# A nanobody against the helix and strand of a DUF190 protein

A histidine on a surface helix is the landmark of this site on the DUF190 domain-containing protein from Streptomyces. Beside the helix runs a strand whose backbone is open to hydrogen bonding, and the starting nanobody covers both. All structures and outcomes described here are computed predictions rather than experimental measurements.

Target sequence: MSWTTVPALRLTVLVADTDRRHHHPLCSEIVRRAHAAGLAGASVFHGVEGFGAGRTVHTTRLVSMADDLPVMVVVVDSAERIHAFLPQLEELDVEGPVTLEPVQEVRFTASGGTTP

Starting nanobody: QVQLQESGGGLVQAGGSLRLSCAASGNISNIVLMGWYRQAPGKERELVASILLGTLLVYADSVKGRFTISRDNAKNTVYLQMNSLKPEDTAVYYCAALKVKAPTGPGTLYGLKYYWGQGTQVTVSS

This is the structural model for those sequences.
Amino acid sequence: MSWTTVPALRLTVLVADTDRRHHHPLCSEIVRRAHAAGLAGASVFHGVEGFGAGRTVHTTRLVSMADDLPVMVVVVDSAERIHAFLPQLEELDVEGPVTLEPVQEVRFTASGGTTP
Amino acid sequence: QVQLQESGGGLVQAGGSLRLSCAASGNISNIVLMGWYRQAPGKERELVASILLGTLLVYADSVKGRFTISRDNAKNTVYLQMNSLKPEDTAVYYCAALKVKAPTGPGTLYGLKYYWGQGTQVTVSS
């Protein structure tokens, strides 16, 4: 068993859970577009508390503040595929923030032909 | 708001070279990415090369080692040096610029807006 690393780019998109595009949640549209574009994957993480540009804290702990919760969409793929995807975020009117972070993706290579 | 002027396309034989230029004018504040896409007949537009934040360079696998992107920030101009051209590089090449409403730090983008040039034809004959 050996290890290798491959350079990759982590794309993170923050949206509100109430954001909509074409009658669907914005986070779901981002995932659908990422899947259609052939990206390696996309994951959605629903926040339970946070604030953004409006500076109002939103939290599931208070019913009156349990809307506009933060949602984080994360994609890890090659820099080429991430850069090619960015125009689709503009098409969806993603206001941001959008972050790009260089990462090393670990790949496991079976060596010696070992089988269980 | 942003106008992109492309130049340098044309007809060239396989193995030849071309250099594309794209100058940005108008309201050019907060342009954080400039780059090149191409579209061949019957195909979707695809990324060729881009520079994000002046330092993050990206090339399509099909052009690595043959194409070089560069940017002159003082002139707000991006260049694509295309060497060892192949017939499959034949396409309309579009300049793209990404403008952000407010940069908030390295790698953080807010208020994304893309601008596109009119395209320049590159034809590579065999």

Numbering is sequential along each chain, not by an antibody scheme, and residues belong to the binder unless marked as the target's.

In CDR2, S50 hydrogen-bonds to target H83, while L52, L56 and V58 gather around it. CDR3 follows the strand and its preceding loop, with G107, L109 and G111 making backbone hydrogen bonds to target L100, V98 and E95, respectively. K113 forms a salt bridge with target E90, and Y114 lies against the helix. Each variant is built on the template, the best design so far.

## The CDR3 backbone and the histidine's neighbors

For L109K/G111S, predicted binding moves downward. Both template residues bond to the target through their backbones, which the replacements could in principle still do. The variant has no reliable pose, however, so its contacts cannot explain the loss.

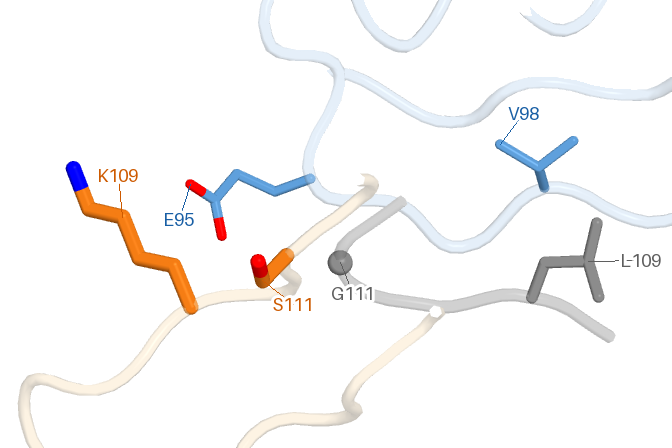
L109K/G111S laid onto the template's pose near target E95 and V98, with old side chains gray, new ones orange and target residues blue. Throughout, dashed lines are the polar contacts of just the one model drawn; the description keeps to bonds found in a majority of the models.

With the template as the baseline, G111Y sharply lowers predicted affinity. G111 bonds to the backbone of target E95, whereas the variant cannot be placed with confidence. Glycine fits tight spaces and adopts backbone angles that other residues resist, and tyrosine may fail on either count.

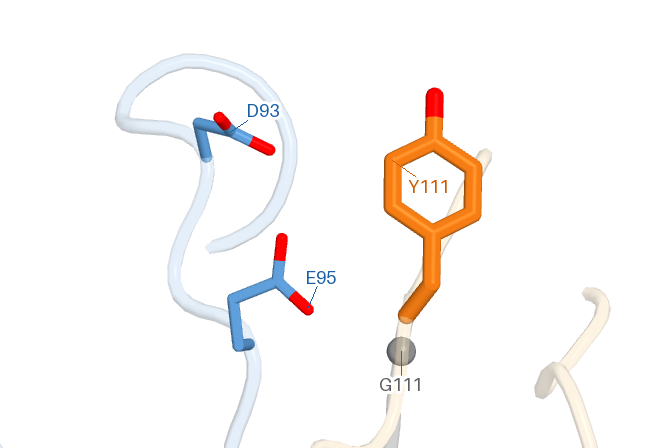
G111Y laid onto the template's pose near target D93 and E95.

With S50L/G107H in place, the binder is predicted to underperform the template by a wide margin. Leucine cannot replace the hydrogen bond from S50 to target H83, and histidine adds a polar ring where G107 pairs with target L100. No dependable pose emerges, and either edit could be responsible.

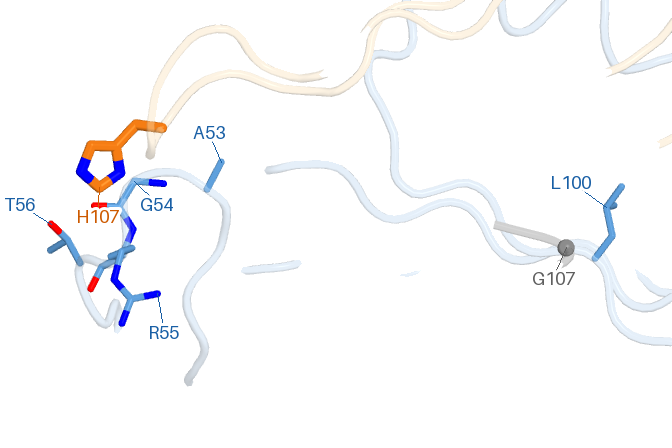
G107H laid onto the template's pose near target A53, G54, R55, T56 and L100.

With L56V applied, binding is expected to be reduced. L56 rests against target L9 and H83. The shorter valine may not span that surface, although the variant's placement is too uncertain to confirm this.

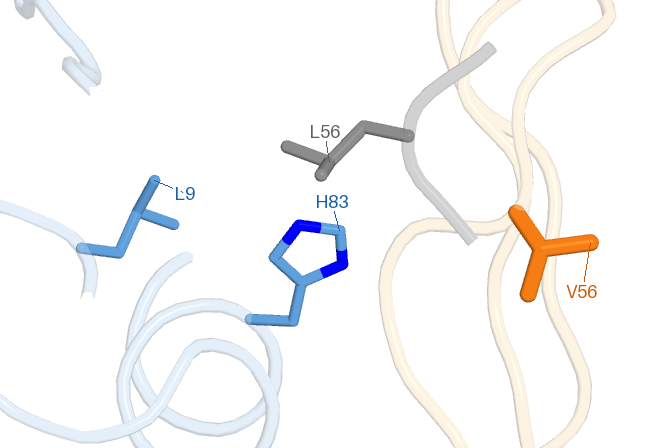
L56V laid onto the template's pose beside target L9 and H83.

## The strand edge and the adjoining helix

Swapped into the template, Y110V leaves predicted binding about the same. Tyrosine covers target G96 and P97, while valine keeps only the proline contact, and G111 loses its hydrogen bond to target E95. Neither the ring nor that bond appears essential. The starting design remains the template.

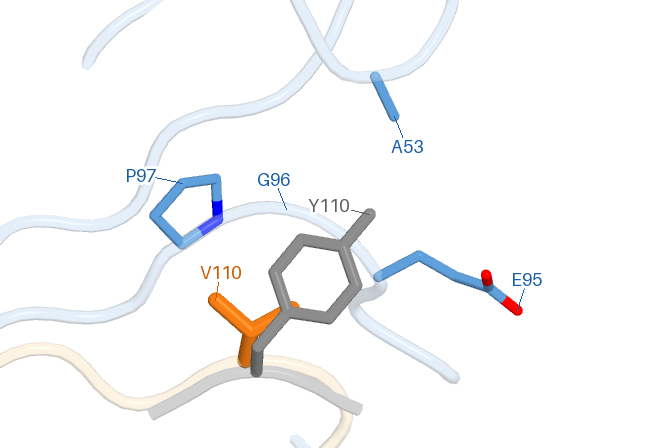
Y110V with target A53, E95, G96 and P97.

For L109V/Y114V, the predicted direction is steeply downward. In the template, L109 pairs with target V98, and Y114 spreads across target L86, P87 and E90. Valine may be too small for that helical patch, but the variant has no trustworthy pose and the two effects cannot be separated.

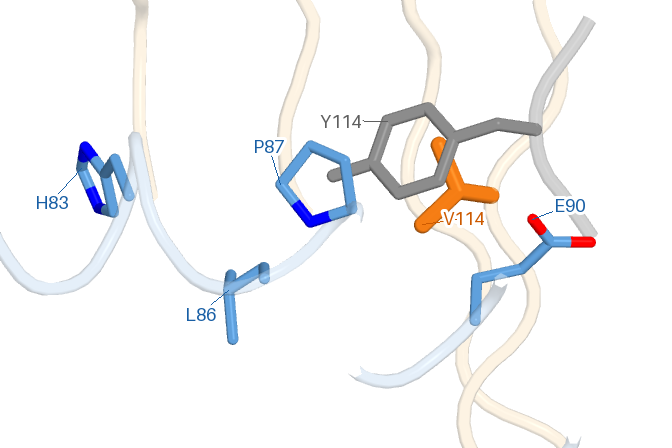
Y114V with target H83, L86, P87 and E90.

Relative to the template, G107R lowers computed affinity. Glycine bonds to the backbone of target L100, and the arginine variant finds no convincing pose. A long, charged side chain may be a poor neighbor for that leucine.

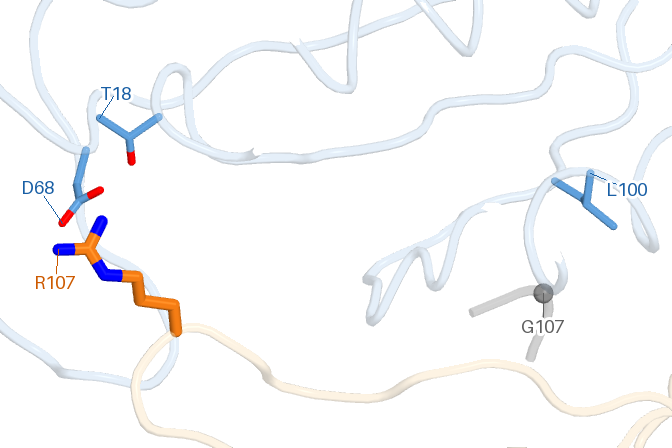
G107R laid onto the template's pose near target T18, D68 and L100.

Carrying V58T/Y110R, the binder is predicted to underperform the template. Threonine introduces a hydroxyl where V58 nestles against target A79, E80 and H83, and arginine replaces the ring over target G96 and P97. Burying a hydroxyl can be costly, but without a reliable pose the cause stays open.

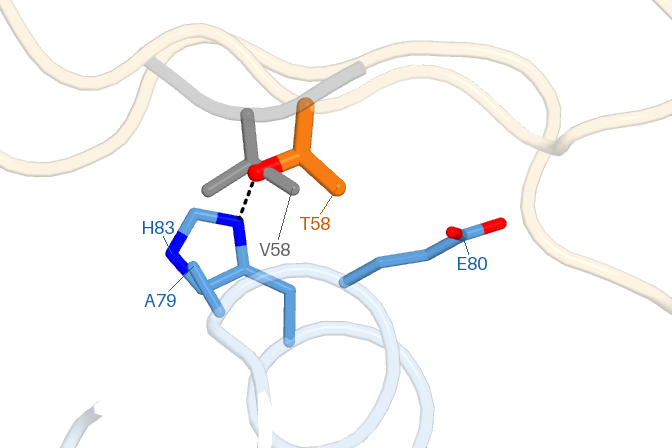
V58T with target A79, E80 and H83.

With G107S/G111F applied, binding is expected to be greatly reduced. The glycines that bond to target L100 and E95 are both replaced, and the variant's position is unresolved. The resemblance to G111Y suggests trouble with a ring at 111, though the serine may contribute.

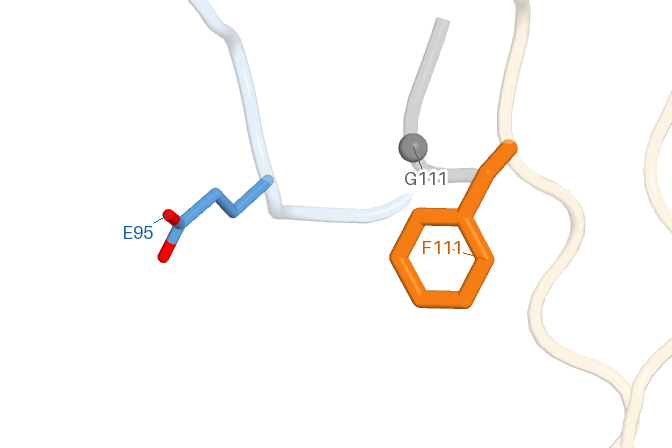
G111F beside target E95.

Introduced into the template, G107L/Y110R boosts predicted binding. L107 keeps the backbone bond to target L100 and adds packing against target L100 and P102. R110 touches target P97 but not G96, and the bond from G111 to target E95 disappears. The added nonpolar contact is a plausible source of the gain, although no variant tests G107L alone. Both edits enter the template.

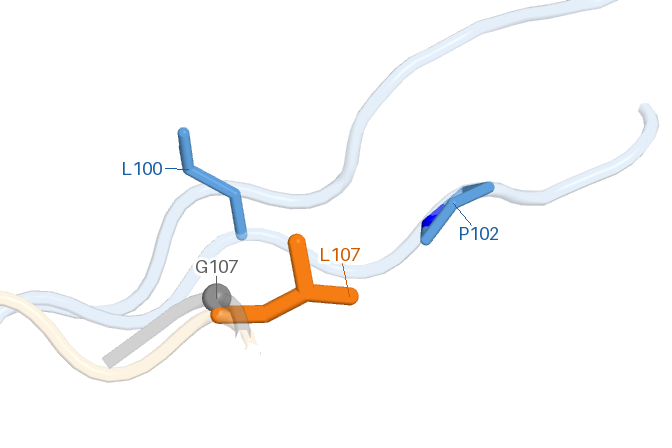
G107L with target L100 and P102.

## The helix face and the end of CDR3

For S50H/L109F/Y114F, predicted binding moves upward. H50 retains a hydrogen bond to target H83 and also packs against it, a dual role suited to a polar ring. F109 keeps the backbone bond to target V98. Like the tyrosine in the current template, F114 covers target L86, P87 and E90 and makes a backbone hydrogen bond to that glutamate.

In the framework, Y37 gains contact with target P87, and D61 recovers a backbone hydrogen bond to target E80 seen in the starting design. Meanwhile, L56 leaves target L9, and L107 leaves target P102. All three edits are carried forward together.

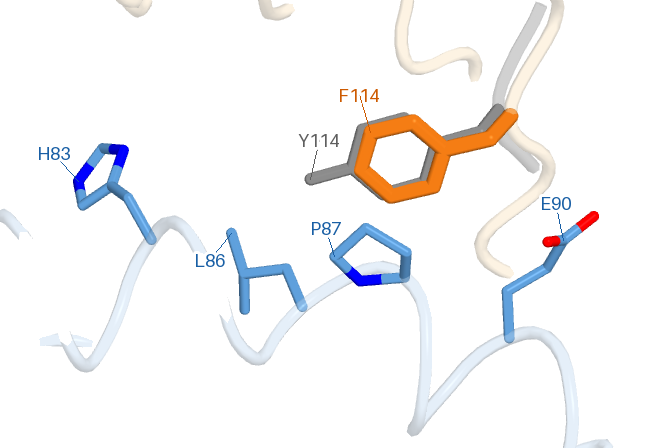
Y114F with target H83, L86, P87 and E90.

Against this new baseline, F114Y lowers predicted affinity. Tyrosine covers the same helical patch, but the backbone bond to target E90 is lost, as is the contact between Y37 and target P87. The added hydroxyl may shift how the ring sits, and this isolated reversal supports phenylalanine at 114.

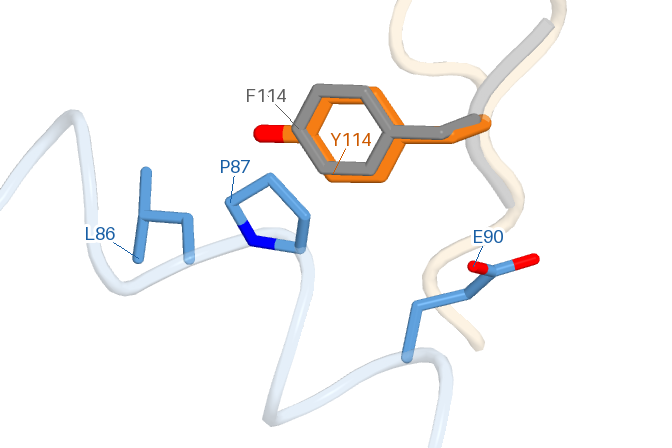
F114Y with target L86, P87 and E90.

With T108V/R110Y/F114L in place, the binder is predicted to fall far short of the template. The edits remove a hydroxyl beside target T99, restore a ring by target P97 and take the aromatic ring off the helix. Poorer helix coverage would fit the earlier variant containing Y114V, but no reliable pose or isolated edit establishes this.

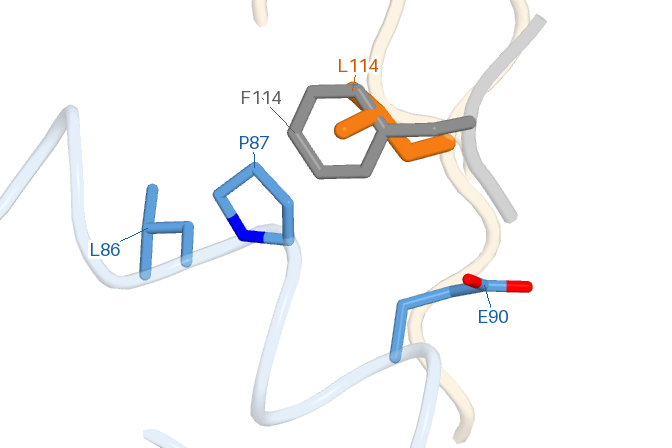
F114L with target L86, P87 and E90.

With L112P applied, modelled binding is much weaker. Leucine sits against target V98, whereas proline only grazes target E90 and V94. New packing of F109 on target V98 and K113 on target E90 does not compensate. Proline probably both vacates a hydrophobic contact and constrains the loop.

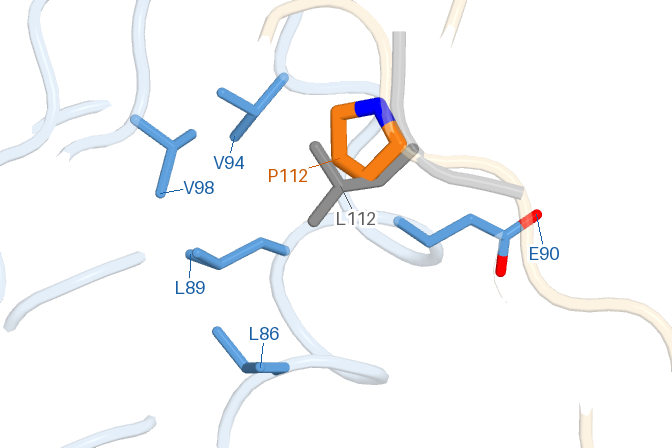
L112P with target L86, L89, E90, V94 and V98.

Swapped into the template, G111A/K113R/F114Y severely impairs predicted binding. A111, like the glycine, only brushes target V94 and E95. R113 keeps the positive charge but loses the salt bridge to target E90, and Y114 retains its packing but lacks the backbone bond to that residue. A looser hold on this glutamate may explain the drop, although alanine could also strain the loop.

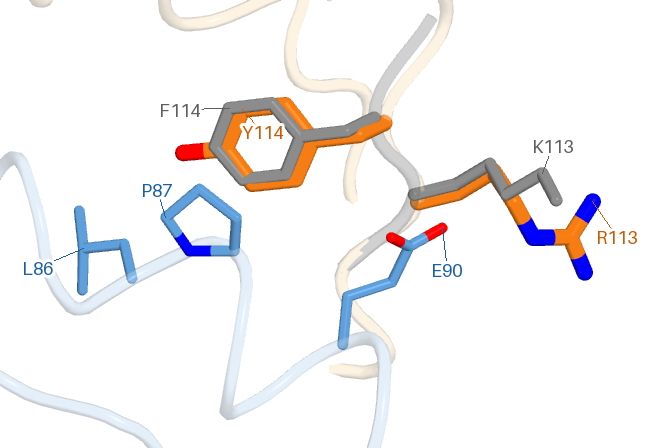
K113R/F114Y with target L86, P87 and E90.

## The interface rim and the middle of the strand

For P103L, the predicted direction is upward. Neither residue at this CDR3 position makes lasting contact with the target, yet T108 gains a hydrogen bond to target T99. The effect is probably indirect, with the removal of proline letting the loop settle along the strand. P103L joins the template.

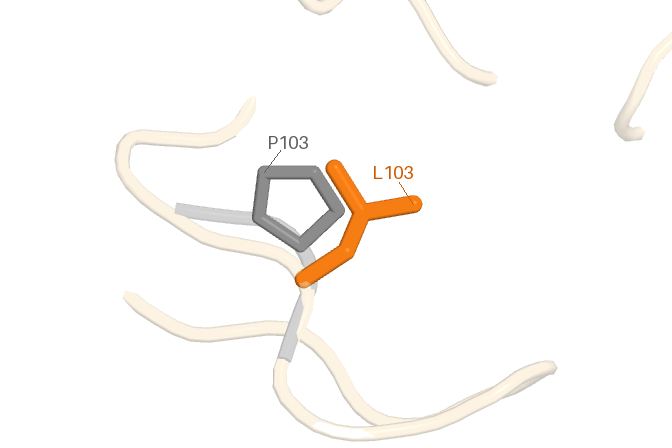
P103L, with no target residue close enough to be drawn.

Compared with that template, L33N/G111S greatly lowers computed affinity. L33 in CDR1 only skims target H83 and L86, and G111 scarcely reaches target E95. Such light contacts do not explain the loss, and the variant cannot be reliably placed. A need for glycine in shaping the loop would fit every substitution tried at 111.

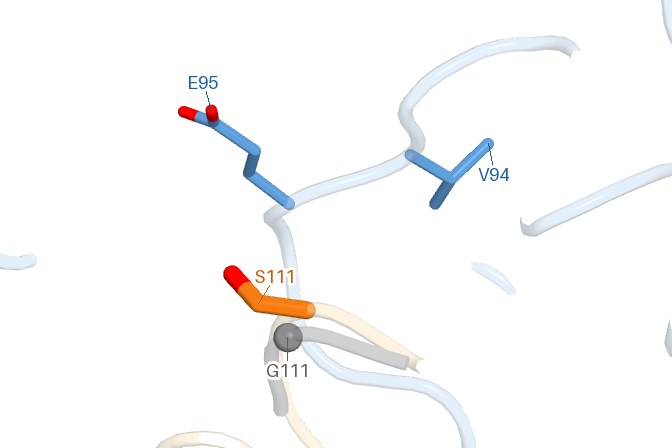
G111S with target V94 and E95.

With L52N/Y59T/T108I in place, the binder is predicted to underperform the template. N52 gives up the leucine's packing on target H83, T59 loses a faint contact with target E80, and I108 touches target T99 without hydrogen bonding. L57 gains contact with target H83 and K101 forms a salt bridge with target E95, but these apparently do not repay the combined losses. The template is unchanged.

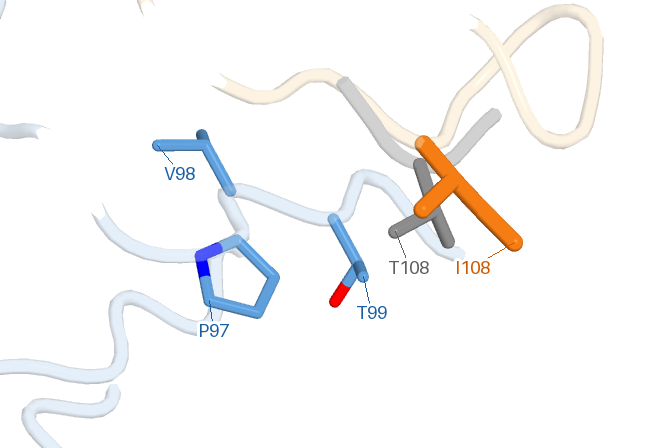
T108I with target P97, V98 and T99.

## The interface as a whole

The best design carries S50H/P103L/G107L/L109F/Y110R/Y114F. Its interface is modelled with confidence, and it is predicted to bind far better than the starting nanobody.

Final sequence: QVQLQESGGGLVQAGGSLRLSCAASGNISNIVLMGWYRQAPGKERELVAHILLGTLLVYADSVKGRFTISRDNAKNTVYLQMNSLKPEDTAVYYCAALKVKALTGPLTFRGLKFYWGQGTQVTVSS

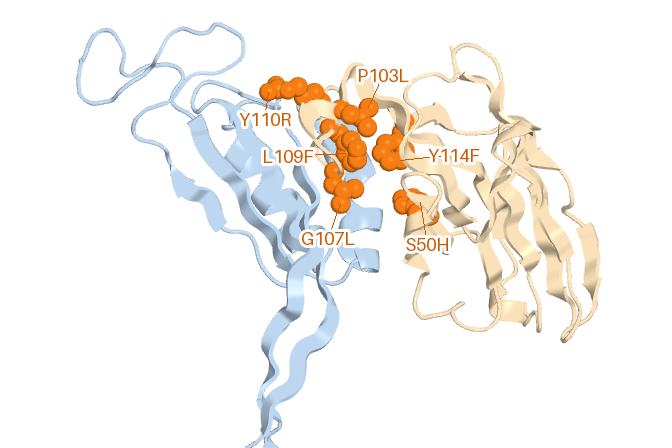
The final complex, with the target pale blue, the binder pale orange and side chains that differ from the start as orange spheres.

On the helix, the predictions favor surrounding target H83 with a hydrogen-bonding residue at 50, here histidine, and nonpolar L47, L52 and V58. They prefer phenylalanine to tyrosine at 114, where it joins Y37 and W116 around target P87, and they retain lysine at 113 for the salt bridge to target E90.

Along the strand, they favor backbone pairing from 107 and 109, with leucine at 107 against target L100, threonine at 108 bonding to target T99, and leucine at 112 against target V98. Position 110 accepts varied side chains over target P97, while leucine at 103 appears to help indirectly.

The predictions argue against proline at 112, arginine at 107, valine at 56 and replacing G111, especially with a ring. Less certainly, because those edits came in combinations, they also discourage polar residues at 52 and 58, leucine at 50, arginine at 113 and smaller aliphatic side chains at 114.